The surface this nanobody covers is made of loops, strands and stretches of helix on a Micromonospora protein, a predicted acetyltransferase of the GNAT superfamily.

Target sequence: MSSEEQALVAEELIDSVERGRFELYRDGELVGWLYYTHLKPNRYALRHTEVESSHQHQGVAGAMVRRVFDEIRAREGTITAICPFVVEFLSRTTTYADLIDARHPGYSDRAAAESAQAKTGG

Starting nanobody: QVQLQESGGGLVQAGGSLRLSCAASGSDFIISWMGWYRQAPGKQRELVAHSNNFGITEYADSVKGRFTISRDNAKNTVYLQMNSLKPEDTAVYYCNADAMDLNFRFYDYWGQGTQVTVSS

A model of the two together, with the target as the first chain:
């Protein structure tokens, strides 16, 4: 059984418009989700990333963010980076820099994003 | 609420330099774009220079090569170094900030303006 066969079966990203979140499934099981709001049509403020507790430390958040970015690119959309994980992810690569909304890019610093999240989430 | 405090304007002879500063204060906001517009008597307010929090800058063609915008995100402060000043640079210079609050609402804030006068 090749790793390509396992990768093809492993993951599906679903856009749950009703919940305002992208959902990552592995083998039919919901393993992570990423909440968003639209600042305007096709502009995605990526607010909050969660991973199902039993699937932590398995690379779920990173895999999900990549698929969300690929999906938003396919929609010809842009992102505003709010979620601290997304901010950190963007800081480590230039692969998705073209998706950052030029007018409203969001946080460029993870510490600032974390501070803001603490104030809103309590 | 964001408040903008400008400083650094004044009178200078042609060929001289000035440095403008603008500090944003307040809590619970991100400033995306911050920079300077100017307005001379009888003219429309025009962009001089802007910088966003990712380091992208915009300049009016009339100031390229002479003015440099820089930004300190930790202090929410923007600086405009104006070199080789000309009489046509005479104007009131306004700090402008485009900010997002914690509910993803966007607001433009403007300073009160600082006069720059360049004598020939």
């Amino acid at each position: 059984m090749s790793s390509e066969e396992q990768a093809l079966v492993a993951e599906e990203l679903i856009d749950s418009v009703e919940r305002g979140r992208f959902e990552l499934y592995r083998d039919g099981e919901l393993v992570g989700w990423l909440y968003y709001t639209h600042l305007k049509p096709n502009r995605y403020a990526l607010r909050h990333t969660e991973v199902e507790s039993s699937h932590q430390h398995q690379g779920v958040a990173g895999a999900m963010v990549r698929r969300v970015f690929d999906e938003i690119r396919a929609r010809e959309g842009t992102i505003t980076a709010i979620c601290p994980f997304v901010v950190e992810f963007l800081s480590r690569t230039t692969t998705y820099a073209d998706l950052i909304d030029a007018r409203h890019p969001g946080y460029s610093d993870r510490a600032a994003a974390e501070s803001a999240q603490a104030k809103t989430g309590g | 609420q964001v408040q903008l405090q400008e400083s650094g304007g004044g009178l200078v002879q042609a060929g001289g330099s000035l440095r403008l500063s603008c500090a944003a204060s307040g809590s619970d906001f991100i400033i995306s774009w911050m920079g300077w517009y100017r307005q001379a008597p009888g003219k429309q307010r025009e962009l001089v220079a802007h910088s966003n929090n990712f380091g992208i800058t915009e300049y009016a063609d009339s100031v390229k090569g002479r003015f440099t915008i820089s930004r300190d995100n930790a202090k929410n402060t923007v600086y405009l170094q104006m070199n080789s000043l000309k009489p046509e640079d005479t104007a009131v210079y306004y700090c402008n900030a485009d900010a997002m609050d914690l509910n993803f609402r966007f607001y433009d804030y403007w300073g009160q303006g600082t006069q720059v006068t360049v004598s020939s």

Residues are numbered sequentially along each chain, not by an antibody scheme. All structures and binding effects here are computed, not measured. Each step mutates the running best, initially the starting nanobody, and is compared with it.

## Step 1: Positions 33 and 53

What happens when the binder takes Trp33 to Val in CDR1 and Asn53 to Leu in CDR2?

Result: Predicted affinity falls sharply. Trp33 originally rests on target Arg103 and hydrogen-bonds to the backbone of Ala102 and Arg103, while Asn53 bonds to target Gly106 and Ser108. Neither replacement has a side chain that can hydrogen-bond, a plausible cause, but the variant cannot be placed reliably and neither mutation can be singled out.

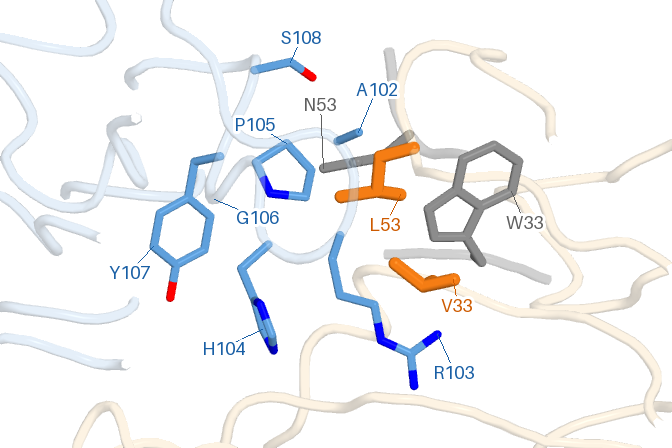
Trp33 to Val and Asn53 to Leu beside target Ala102 through Ser108, with old side chains gray, new ones orange and target residues blue. These views use one predicted model apiece and draw its polar contacts as dashes; the text goes by what most predictions agree on, which may be fewer bonds.

## Step 2: Positions 28 and 53

How does the binder fare with Asp28 to Glu in CDR1 and Asn53 to Val?

Result: The pair is computed to be unfavorable, and its pose is uncertain. Asp28 forms a salt bridge with target Lys119. Glu keeps the charge but reaches farther, while Val removes the amide at 53. Either could be responsible.

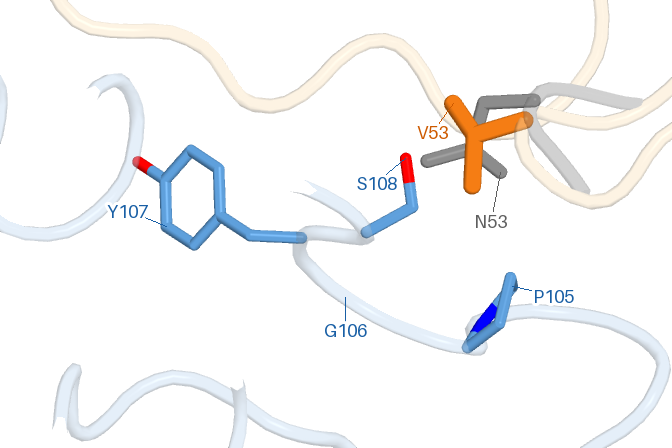
Asn53 to Val near target Pro105, Gly106, Tyr107 and Ser108.

## Step 3: Position 102

Does Leu102 to Ile, in the binder's CDR3, make a difference?

Result: It is predicted to destabilize the complex. Leu102 lies against Thr120 on a target helix. Ile branches closer to the backbone and may fit less well, though no dependable pose emerges to show this.

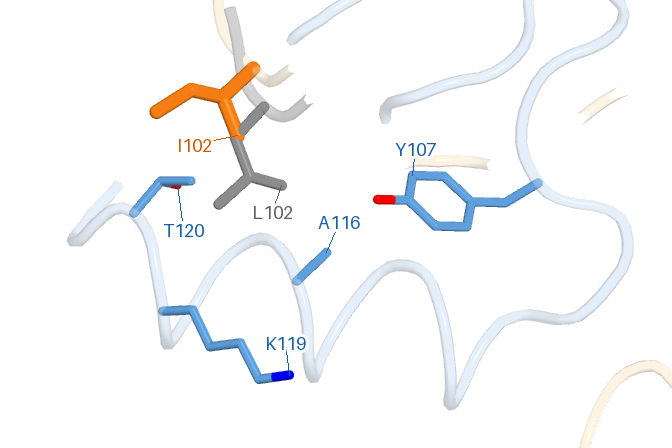
Leu102 to Ile with target Tyr107, Ala116, Lys119 and Thr120.

## Step 4: Position 54

What does Phe54 to Tyr do in the binder's CDR2?

Result: Predicted affinity rises. The ring keeps its contacts with target Ile100, Pro105, Tyr107 and Ser108, and the residue gains a hydrogen bond to the Tyr107 backbone. Binder Asn52 also picks up a bond to the backbone of target Ala102. Adding polar contacts while preserving the packing probably explains the gain. Tyr54 joins the running best.

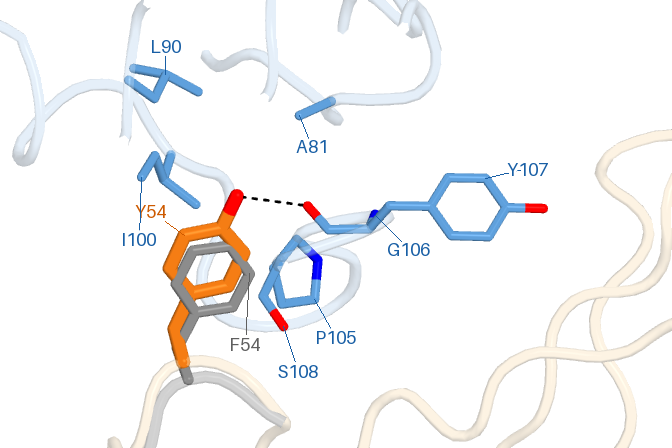
Phe54 to Tyr among target Ile100, Pro105, Tyr107 and Ser108.

## Step 5: Position 32

What follows from Ser32 to Trp in the binder's CDR1?

Result: The mutation is predicted to be harmless, with no clear benefit. Ser32 only grazes target Arg103 and Pro105, whereas Trp lies against Thr80, His104, Pro105 and Gly106. However, binder Phe104 loses contact with target Ile82, which may cancel the gain. Ser32 stays.

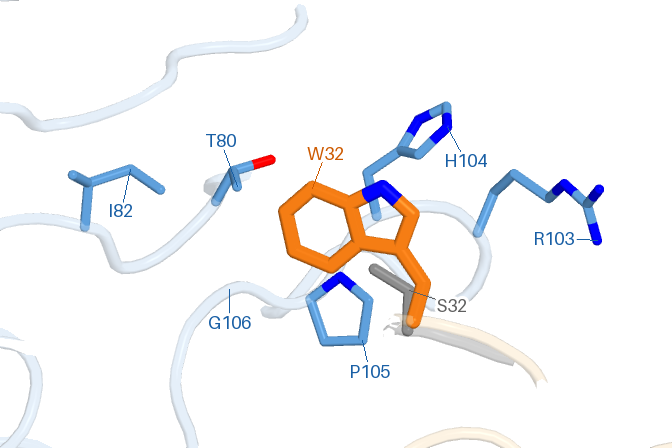
Ser32 to Trp near target Thr80, His104, Pro105 and Gly106.

## Step 6: Position 30

How does the complex respond to Ile30 to Gln in the binder's CDR1?

Result: This is computed to be favorable. Both side chains lean on target Tyr107, so the local contacts explain little. Binder Asn53 gains a hydrogen bond to target Ser108, suggesting an indirect effect. Gln30 is carried forward.

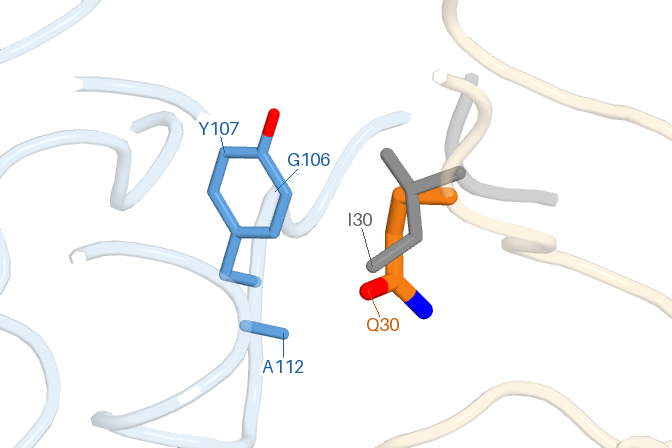
Ile30 to Gln beside target Gly106, Tyr107 and Ala112.

## Step 7: Position 53

What is the effect of Asn53 to Ile in the binder?

Result: Predicted affinity falls. Ile touches target Pro105 and Ser108 but gives up the hydrogen bonds to Ser108 and the Gly106 backbone. Binder Leu102 also slips off target Thr120. Nonpolar contact seems a poor substitute for the amide's bonds, and Asn53 stays.

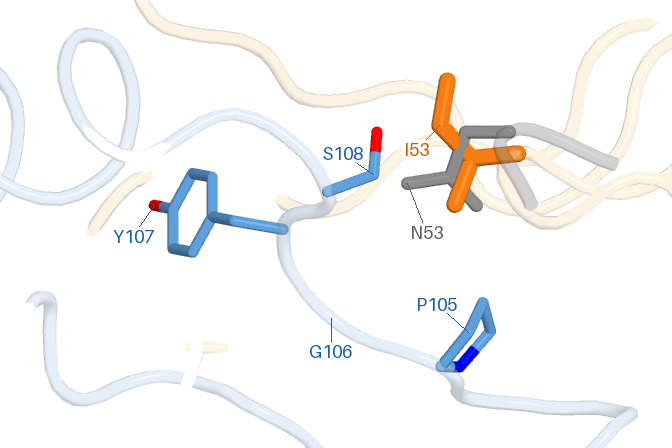
Asn53 to Ile against target Pro105, Gly106, Tyr107 and Ser108.

## Step 8: Position 100

Where does Met100 to Tyr, in the binder's CDR3, lead?

Result: It is predicted to destabilize the complex severely. Met100 nestles against target Ile82, Gly106 and Tyr107. A broad, rigid ring may not fit where a flexible chain does, although the variant's placement is too uncertain to tell.

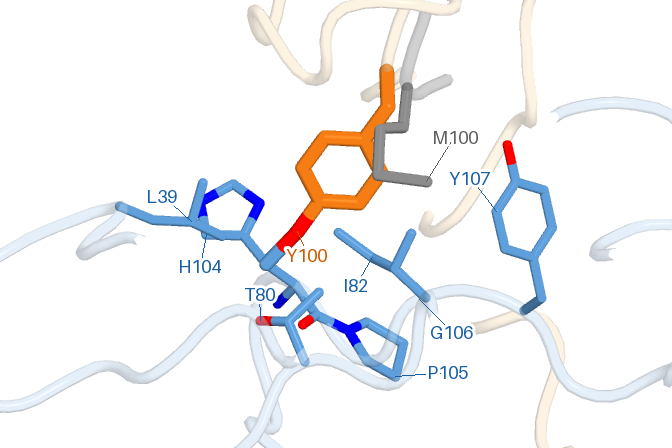
Met100 to Tyr near target Ile82, Gly106 and Tyr107.

## Step 9: Position 33

What does the binder get from Trp33 to Tyr?

Result: Predicted affinity is essentially unchanged. Tyr still lies on target Arg103 but loses both the packing and the backbone bond with Ala102. New contacts may compensate: binder Ser32 settles on target Pro105, and binder Asp98 hydrogen-bonds to target His104. The running best keeps Trp33.

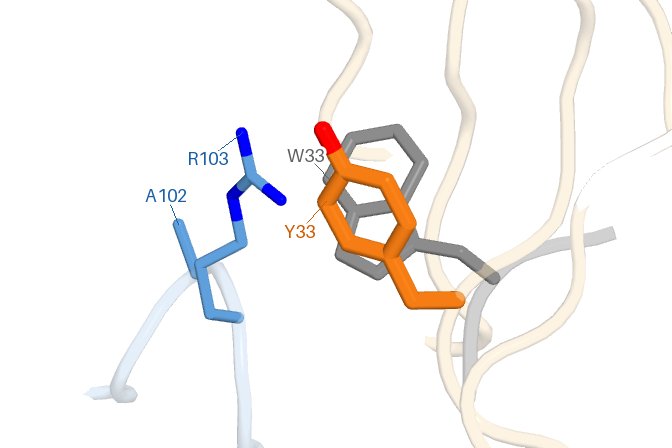
Trp33 to Tyr beside target Ala102 and Arg103.

## Step 10: Positions 98 and 106

What comes of combining Asp98 to Gln and Phe106 to Leu in the binder's CDR3?

Result: The combination is predicted to be very harmful, and yields no trustworthy pose. Gln lacks the charge behind Asp98's salt bridge with target Arg103, and Leu lacks the ring that Phe106 lays on target Leu39 and His104. Either loss, or both, could matter.

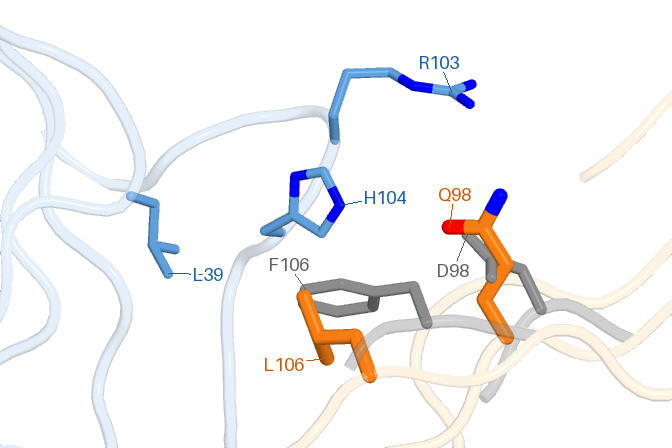
Asp98 to Gln and Phe106 to Leu with target Leu39, Arg103 and His104.

## Step 11: Position 53

And what of Asn53 to Asp in the binder?

Result: The swap is computed to be strongly unfavorable, with no reliable placement. Asp matches Asn in size, but it is charged and lacks the amide NH₂ for donating hydrogen bonds near target Gly106 and Ser108. The Leu, Val and Ile tried earlier lack that donor too, suggesting that the neutral amide is what suits this spot.

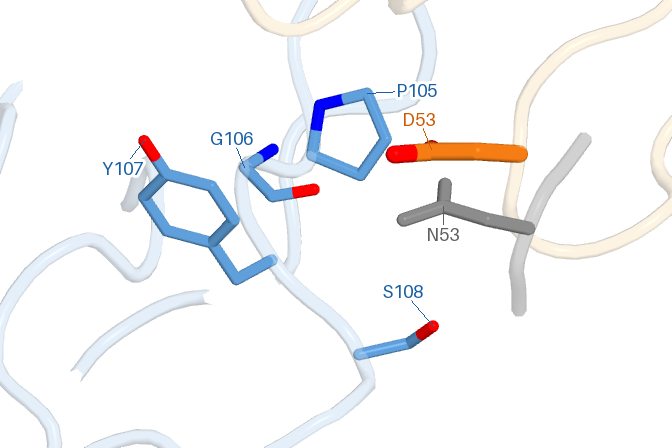
Asn53 to Asp next to target Pro105, Gly106, Tyr107 and Ser108.

## Step 12: Position 106

How does Phe106 to Trp play out in the binder?

Result: It is predicted to stabilize the complex. The larger ring system keeps target Leu39 and His104 and also reaches Thr80 on a strand. That wider coverage apparently outweighs the loss of contact between binder Leu102 and target Thr120. Trp106 enters the running best.

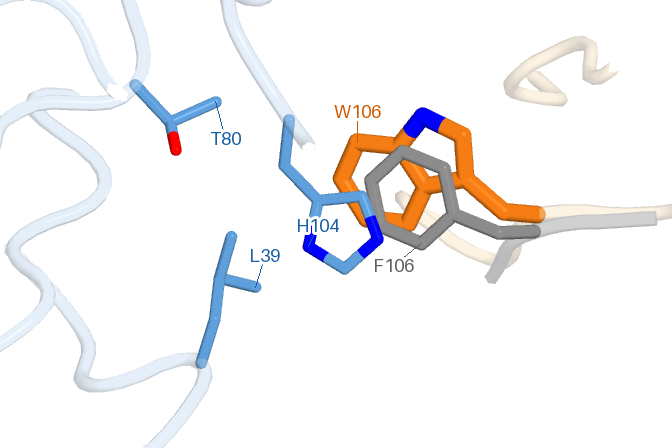
Phe106 to Trp against target Leu39, Thr80 and His104.

## Step 13: Positions 56 and 104

What happens to the binder with Ile56 to Leu in CDR2 and Phe104 to Leu in CDR3?

Result: Together they are predicted to be helpful. Leu56 touches target Ala102 just as Ile does. Leu104 keeps Phe's contact with target Ile82 but loses the one with Arg47. These contacts do not explain the gain, and neither mutation can take sole credit. Both are kept.

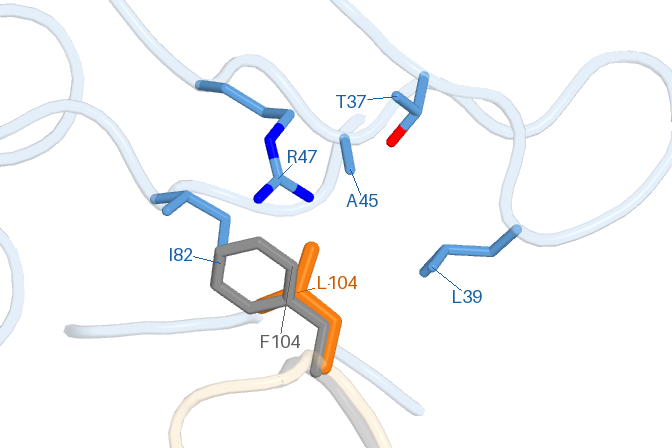
Phe104 to Leu near target Leu39, Arg47 and Ile82.

## Step 14: Position 100

What does Met100 to Ile do for the binder?

Result: Predicted affinity falls steeply. Ile only brushes target Ile82 and loses Gly106 and Tyr107, although binder Ser32 gains contact with target Pro105. With both a short branched chain and a bulky ring faring poorly, Met's slender, flexible reach seems to be the useful property.

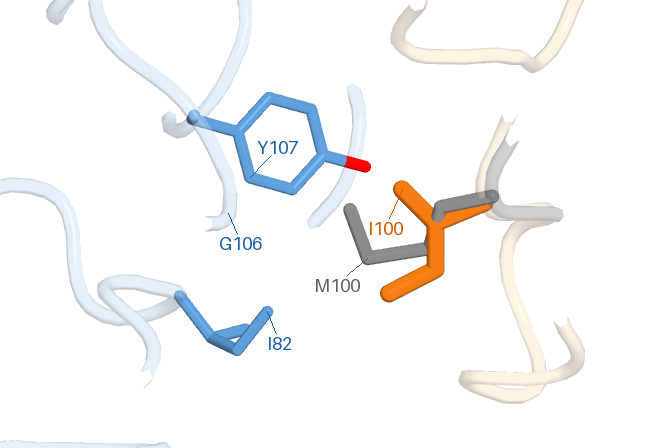
Met100 to Ile with target Ile82, Gly106 and Tyr107.

## Step 15: Position 54

How does Tyr54 to Glu affect the binder?

Result: It is computed to be highly unfavorable, and leaves the pose in doubt. Glu removes the ring shared by Phe and Tyr and would bring a charge beside nonpolar target Ile100 and Pro105. The bond to the Tyr107 backbone is probably lost as well. Tyr54 stays.

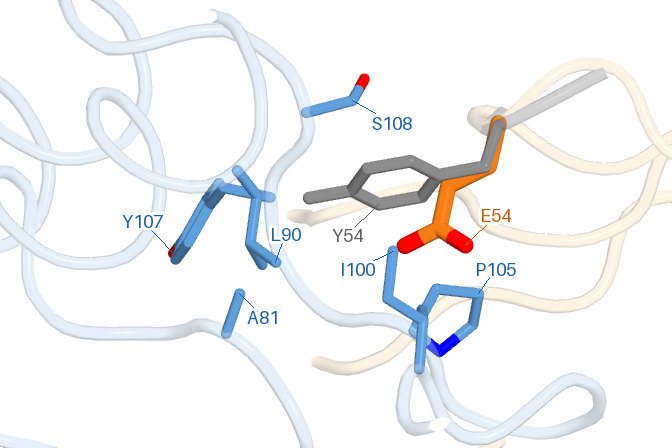
Tyr54 to Glu, laid onto the earlier design's pose, with target Ile100, Pro105, Tyr107 and Ser108.

## What this target wants

The best design overall comes from step 13 and carries Ile30 to Gln, Phe54 to Tyr, Ile56 to Leu, Phe104 to Leu and Phe106 to Trp. It is predicted to bind far better than the starting nanobody, with a confidently modelled interface.

Final nanobody: QVQLQESGGGLVQAGGSLRLSCAASGSDFQISWMGWYRQAPGKQRELVAHSNNYGLTEYADSVKGRFTISRDNAKNTVYLQMNSLKPEDTAVYYCNADAMDLNLRWYDYWGQGTQVTVSS

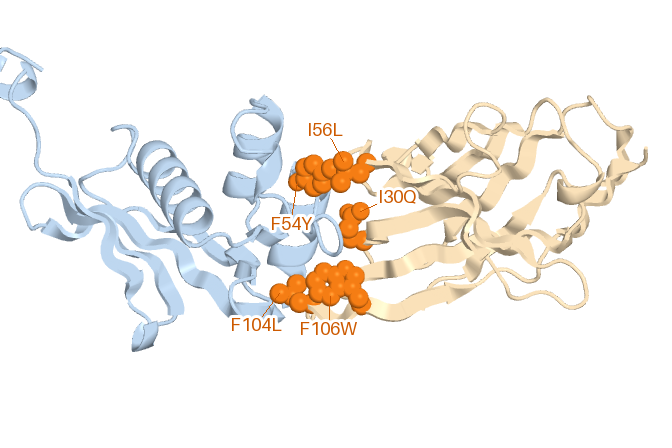
The whole final complex, with the target pale blue, the binder pale orange and side chains that differ from the start as orange spheres.

The predictions favor a binder that grips the target loop from Ile100 to Ser108 through both packing and backbone hydrogen bonds. On the binder, that means a neutral amide at 53, Tyr at 54, flexible Met at 100, and Trp or Tyr at 33. Trp at 106 links this loop to the neighboring strands, and Gln is preferred to Ile at 30.

Around that core, the predictions favor binder Leu102, which in the final complex meets target Ala116, Lys119 and Thr120, and the paired leucines at 56 and 104. Binder Asp28 and Asp98 retain salt bridges to target Lys119 and Arg103, though neither is tested alone.

The predictions argue against aliphatic side chains or Asp at binder position 53, Glu at 54, Tyr or Ile at 100, and Ile at 102, while Trp at 32 adds bulk without a computed benefit.